# Minibinder design against a DUF4433 domain-containing protein

The target is a DUF4433 domain-containing protein from a viral metagenome.

Target sequence: MRIKLYHFTSRHHIRGCIKEGLKFGHIPVSIDPPKIIPGYQWLTKNKSFEQEWEKYSSLKYRRNYYQITIIIPKKYQKNLYKWLFFCKNTTNPEIINASKTLNMFGDPHKWYIYRGIVSPDWFVKVNINPEYTKSGRGLRIW

Starting binder sequence: MRKLTKAERELIAKALDLAEEYRNALSGISESEKDAIYDSFASEIAEAANKRDEEKIRNIISELKELIAELN

Folding the sequences together gives this model.
Amino acid sequence: MRIKLYHFTSRHHIRGCIKEGLKFGHIPVSIDPPKIIPGYQWLTKNKSFEQEWEKYSSLKYRRNYYQITIIIPKKYQKNLYKWLFFCKNTTNPEIINASKTLNMFGDPHKWYIYRGIVSPDWFVKVNINPEYTKSGRGLRIW
Amino acid sequence: MRKLTKAERELIAKALDLAEEYRNALSGISESEKDAIYDSFASEIAEAANKRDEEKIRNIISELKELIAELN
Repeated sequence: MRIKLYHFTSRHHIRGCIKEGLKFGHIPVSIDPPKIIPGYQWLTKNKSFEQEWEKYSSLKYRRNYYQITIIIPKKYQKNLYKWLFFCKNTTNPEIINASKTLNMFGDPHKWYIYRGIVSPDWFVKVNINPEYTKSGRGLRIW
Repeated sequence: MRKLTKAERELIAKALDLAEEYRNALSGISESEKDAIYDSFASEIAEAANKRDEEKIRNIISELKELIAELN
């Protein structure tokens, strides 16, 4: 089965993603104290740059600057989970609790997590947010 | 659409590195204007990558190298 998924990332991270794949992702499980579970990469079936989780971000950089289109090979799909199914089947109380908040902000039925490294060999396409494609072209010639 | 080859990903990453380097080397203009210059190059790199136009990406790399050299 072919599954096409999307990853949104910042200007600061795109080059690392293209070179090494997705490897620094995590599940955020607490804000205070800050705590994460490393080793999980986030993907979505939602191709829109208008991601709900970005609208509520307090980060000073945009995480929806680039969209990477990814096709995960069948033999690696055993590491891929629908997020809501993962939440339903986990016994980790930190994930259960954190998911209540995470699931309020976006379209969690379209979210996937990948346990491990999403290989750059699986990348099909890199797009920039259309918000940025309208500016700056004339300045390049200056 | 086929997957990007390692060679294509290396070209894309190199071009984006140079676009960032050029943007950061500029002086005498606002941060917003520097970002607009980066966005222009990044848009062309992404478009060329999606068309699998390696020659275009190499040309952008050459252009960026010349622009950076002119600042020094």

All structures and outcomes here are computed predictions, and none comes from a binding experiment.

## Trial 1: Y38R

Y38R, in the binder's second helix, gives a large predicted loss relative to the starting design, which remains the parent. Tyr38 rests against target Arg11 and Tyr65 and hydrogen-bonds to Tyr66. Arginine loses both tyrosines and brings a positive charge up to Arg11, so repulsion probably compounds the loss of aromatic contact.

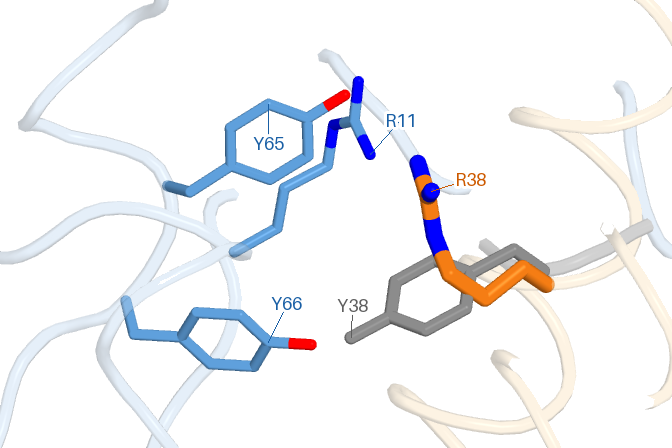
Y38R with target Arg11, Tyr65 and Tyr66, showing the old side chain in gray, the new one in orange and target residues in blue. Dashes in these pictures mark polar contacts in a single prediction; the text follows the consensus of the predictions, so the two can differ.

## Trial 2: Y38W

With Y38W, predicted affinity is far lower, and the change is dropped. The model cannot place this binder reliably, so there are no new contacts to interpret. Tryptophan is aromatic but bulkier than tyrosine and has no hydroxyl, which suggests that a ring alone does not satisfy the site by target Tyr65 and Tyr66.

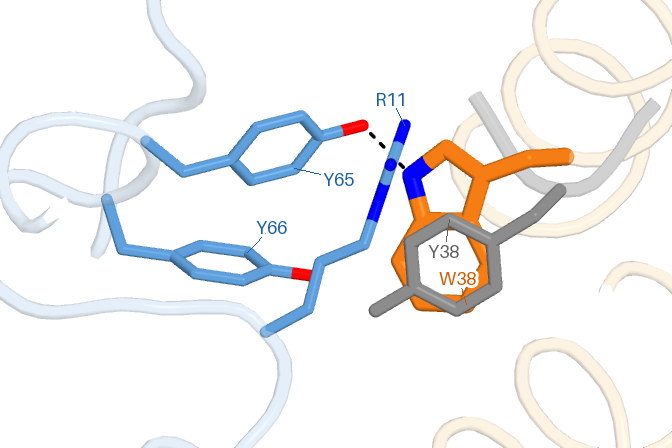
Y38W with target Arg11, Tyr65 and Tyr66.

## Trial 3: L26N

L26N, in a binder loop, leaves predicted affinity about the same and is not kept. Leu26 has no consistent target contact, and asparagine only grazes target Trp142. The position seems too peripheral for the switch from hydrophobic to polar to matter.

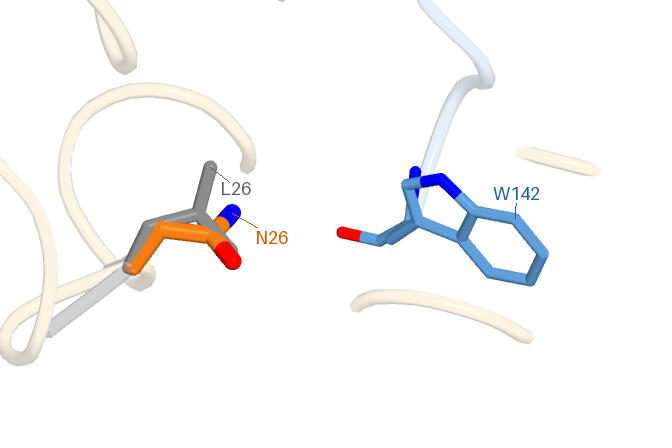
L26N with target Trp142.

## Trial 4: A36Y

A36Y, in the second helix, is a predicted gain and becomes the parent. Ala36 only brushes target Gly136 and Leu139, whereas tyrosine reaches Lys134 and Trp142. A broad ring suits both a lysine's aliphatic stem and a tryptophan's flat surface, which may explain the gain. Binder Asp39 also meets Lys134, while binder Phe41 and Glu63 lose their contacts with target Arg140.

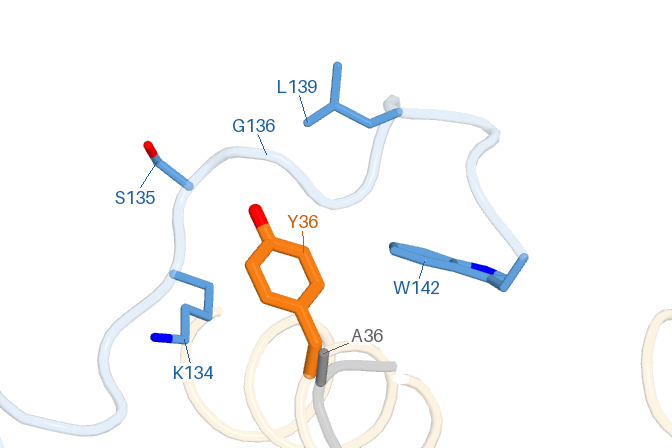
A36Y with target Lys134, Gly136, Leu139 and Trp142.

## Trial 5: I37M

The neighboring change I37M is neutral by the score, and the parent stands. Ile37 has no stable target contact in this parent. The longer methionine reaches target Arg140, but binder Ser40 loses touch with target Arg137, so one contact may simply replace another.

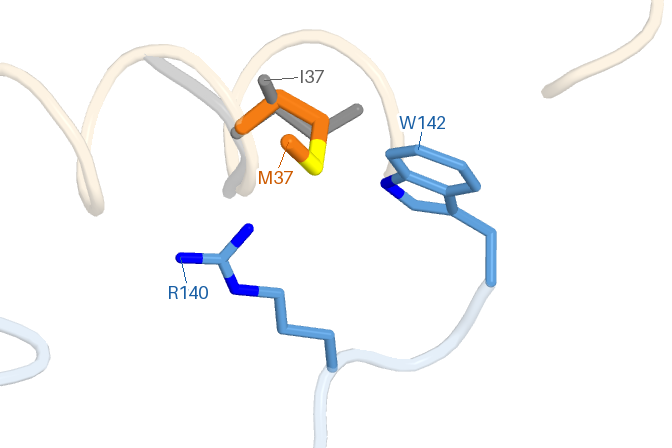
I37M with target Arg140 and Trp142.

## Trial 6: L4F

L4F, in the binder's N-terminal loop, makes the design more likely to bind, by the model, and joins A36Y in the parent. Leu4 forms a backbone-to-backbone hydrogen bond with target Phe123 and lies against Phe123 and Val124. Phenylalanine keeps all of this and extends along the target strand to Lys125 and Val126, while binder Lys3 gains contact with Val124. The larger ring probably helps by covering more nonpolar surface without disturbing the backbone pairing.

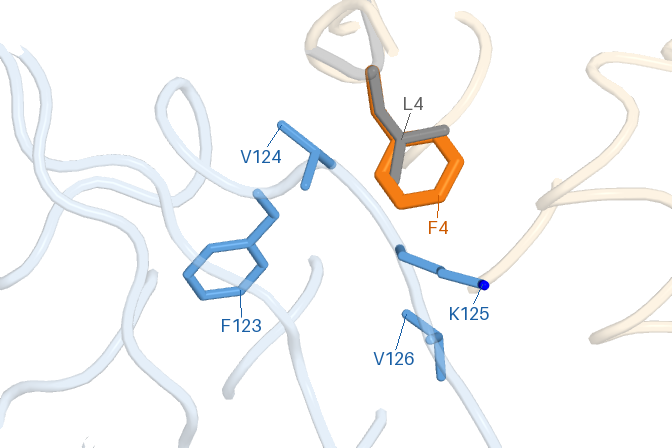
L4F with target Phe123, Val124, Lys125 and Val126.

## Trial 7: D35S

D35S, in the second helix, makes no appreciable difference to predicted affinity and is set aside. Asp35 forms a salt bridge with target Arg11, and serine makes no lasting contact. The bridge appears dispensable, perhaps because binder Glu20 also pairs with that arginine.

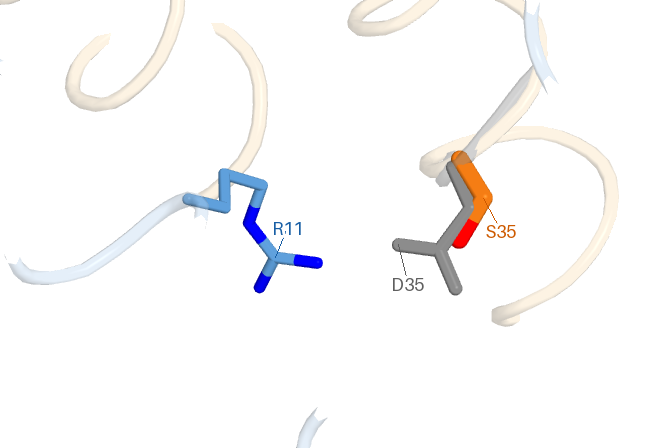
D35S with target Arg11.

## Trial 8: R52F

R52F, in the loop after the second helix, is computed to be unfavorable, so Arg52 stays. The arginine hydrogen-bonds to the backbone of target Val124. Phenylalanine has no side-chain donor and only skims that residue. Losing this polar link is the likely cost, with little nonpolar contact to repay it.

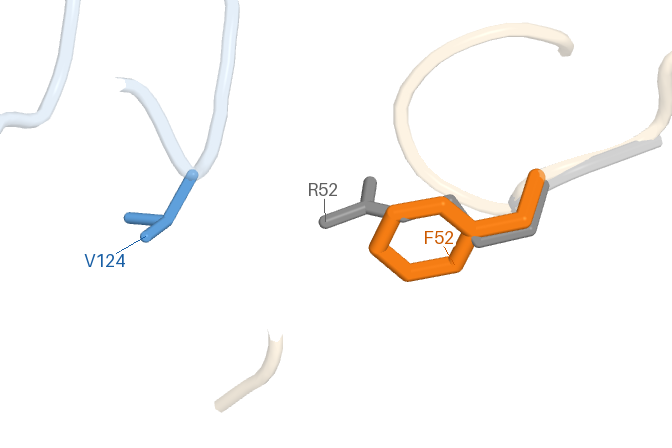
R52F with target Val124.

## Trial 9: Y38M

Y38M is inferior to the parent by the score and is discarded. Methionine holds none of the tyrosine's contacts with target Arg11, Tyr65 and Tyr66. Binder Asp39 picks up a salt bridge to Arg11 as binder Glu20 loses its own. Since arginine, tryptophan and methionine all fare worse here, the site probably depends on tyrosine's particular combination of ring size and hydroxyl.

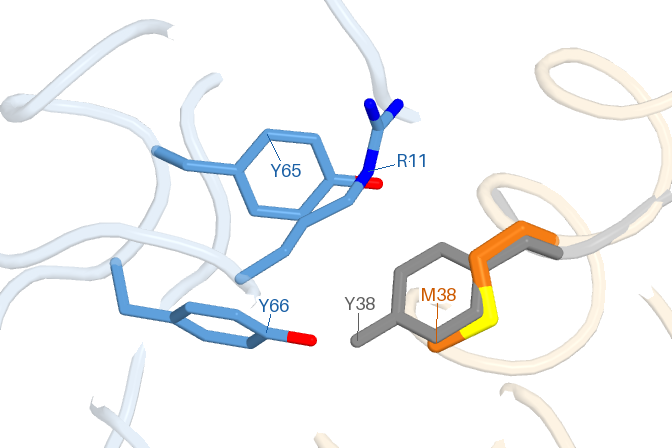
Y38M with target Arg11, Tyr65 and Tyr66.

## Trial 10: A42L

A42L, one helical turn beyond binder Tyr38, makes binding much less likely, by the model, and is not carried forward. Ala42 sits lightly against target Tyr65, Tyr66 and Ile128. Leucine presses on Tyr66, but Tyr38 loses its hydrogen bond to that residue and its contact with Tyr65. The added bulk seems to crowd out a more valuable interaction.

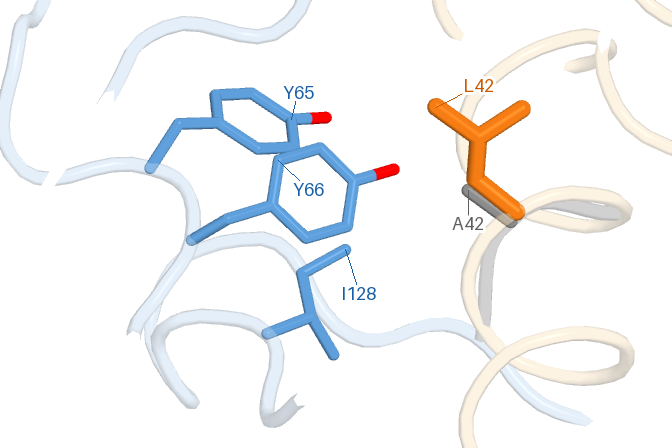
A42L with target Tyr65, Tyr66 and Ile128.

## Trial 11: D39E

Predicted affinity holds level with D39E, in the second helix, and the parent keeps Asp39. Both acids hydrogen-bond to target Tyr65 and lie against Tyr132. The longer glutamate turns a simple contact with target Lys134 into a salt bridge. That brings no clear benefit, possibly because a charge pair near solvent has to compete with water.

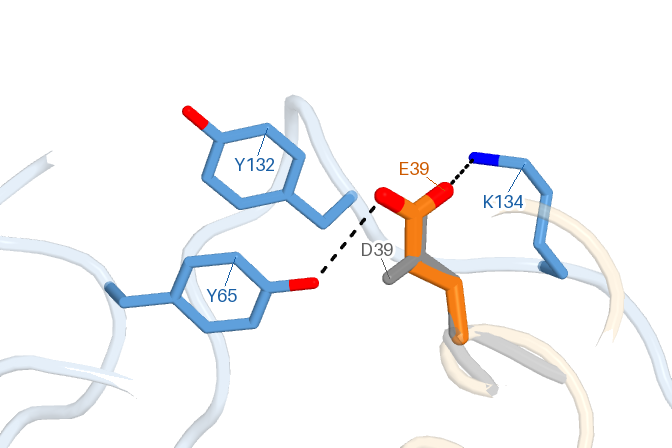
D39E with target Tyr65, Tyr132 and Lys134.

## Trial 12: E20L

E20L, in the first helix, is computed to be neutral and is not adopted. Leucine gives up the salt bridge from Glu20 to target Arg11 and makes only a glancing contact there. This mirrors D35S: either acid can apparently go while the other remains, though no trial removes both.

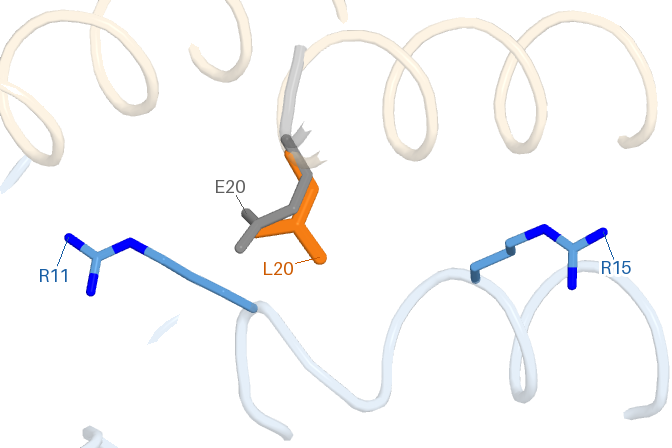
E20L with target Arg11 and Arg15.

## Trial 13: A13V

A13V, also in the first helix, raises predicted affinity and enters the parent alongside L4F and A36Y. Ala13 touches target Lys19. Valine keeps that contact and adds Ile18, which binder Ile12 no longer touches. Its short hydrophobic branches plausibly fit this face of the target helix more snugly.

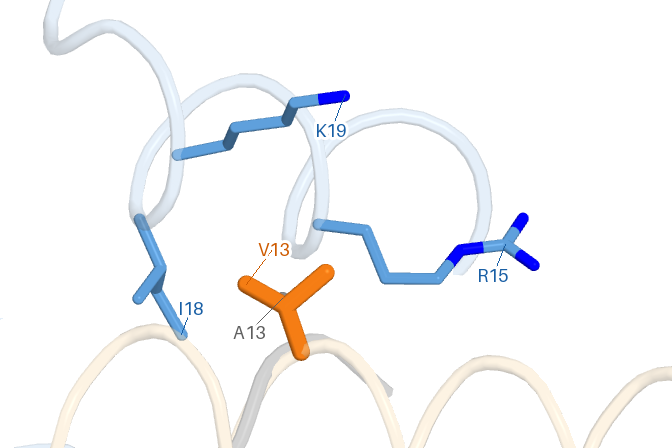
A13V with target Arg15, Ile18 and Lys19.

## Trial 14: I37V

I37V yields neither a predicted gain nor a loss, so Ile37 remains. In this parent the isoleucine touches target Trp142, and the shorter valine does not hold that contact. Together with I37M, this suggests that the position contributes little to the interface.

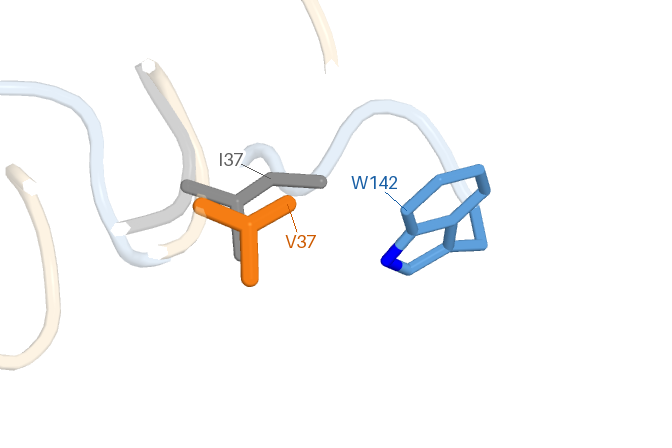
I37V with target Trp142.

## Trial 15: R9F

R9F, in the first helix, is far inferior by the score and is dropped. Arg9 lies along target Ile18, Pro120 and Asp121 and forms a salt bridge with Asp121. The variant has no dependable modelled placement, so its contacts cannot explain the result. Phenylalanine cannot pair with an aspartate, and the site may need arginine's flexible stem as well as its charge.

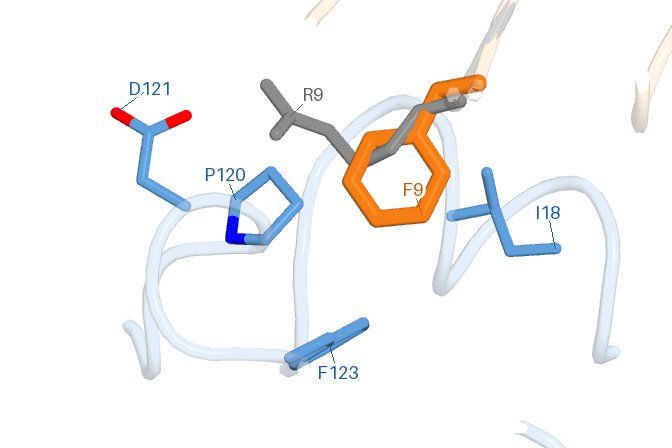
R9F with target Ile18, Pro120, Asp121 and Phe123.

## Trial 16: R23H

R23H, in the first helix, leaves the design about as likely to bind, by the model, and is not kept. Arg23 places a positive charge near target Arg11, whereas histidine rests against it and forms a hydrogen bond. That local improvement may be offset elsewhere, as binder Tyr36 and Asp39 lose target Lys134 and binder Ile37 loses target Trp142.

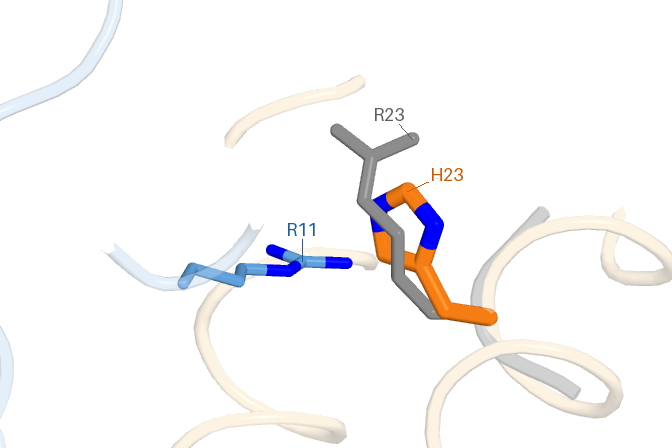
R23H with target Arg11.

## Final design: L4F/A13V/A36Y

The best design carries L4F/A13V/A36Y. It is far superior to the start by the score, and its interface is predicted with confidence.

Final binder sequence: MRKFTKAERELIVKALDLAEEYRNALSGISESEKDYIYDSFASEIAEAANKRDEEKIRNIISELKELIAELN

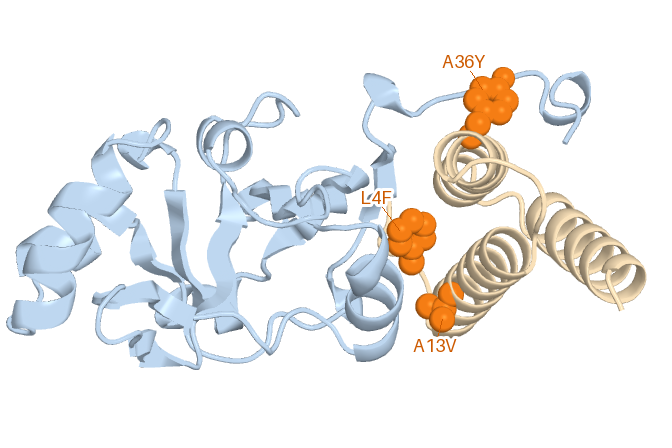
The final complex, with the target in pale blue, the binder in pale orange and side chains that differ from the start as orange spheres.

## What the target wants from a binder

The predictions favor keeping tyrosine at binder position 38, against target Arg11, Tyr65 and Tyr66, with a small residue at position 42 to leave it room. They also favor arginine at position 9, paired with target Asp121, and at position 52, bonded to the backbone of target Val124. Binder Leu16 and Asp17 at target Arg15, Glu44 at target Arg137, and Asn50 at target Val126 and Asn127 also contribute to the modelled interface, but are untested.

The predicted gains come from enlarging side chains where there appears to be spare room: phenylalanine at binder position 4 along target Phe123 to Val126, valine at 13 against target Ile18 and Lys19, and tyrosine at 36 beside target Lys134. Binder positions 20, 23, 26, 35, 37 and 39 tolerate the single changes tried, even where a salt bridge is made or broken.

The predictions argue against replacing binder Tyr38, adding bulk at position 42, or trading the polar interactions of binder Arg9 and Arg52 for a nonpolar ring.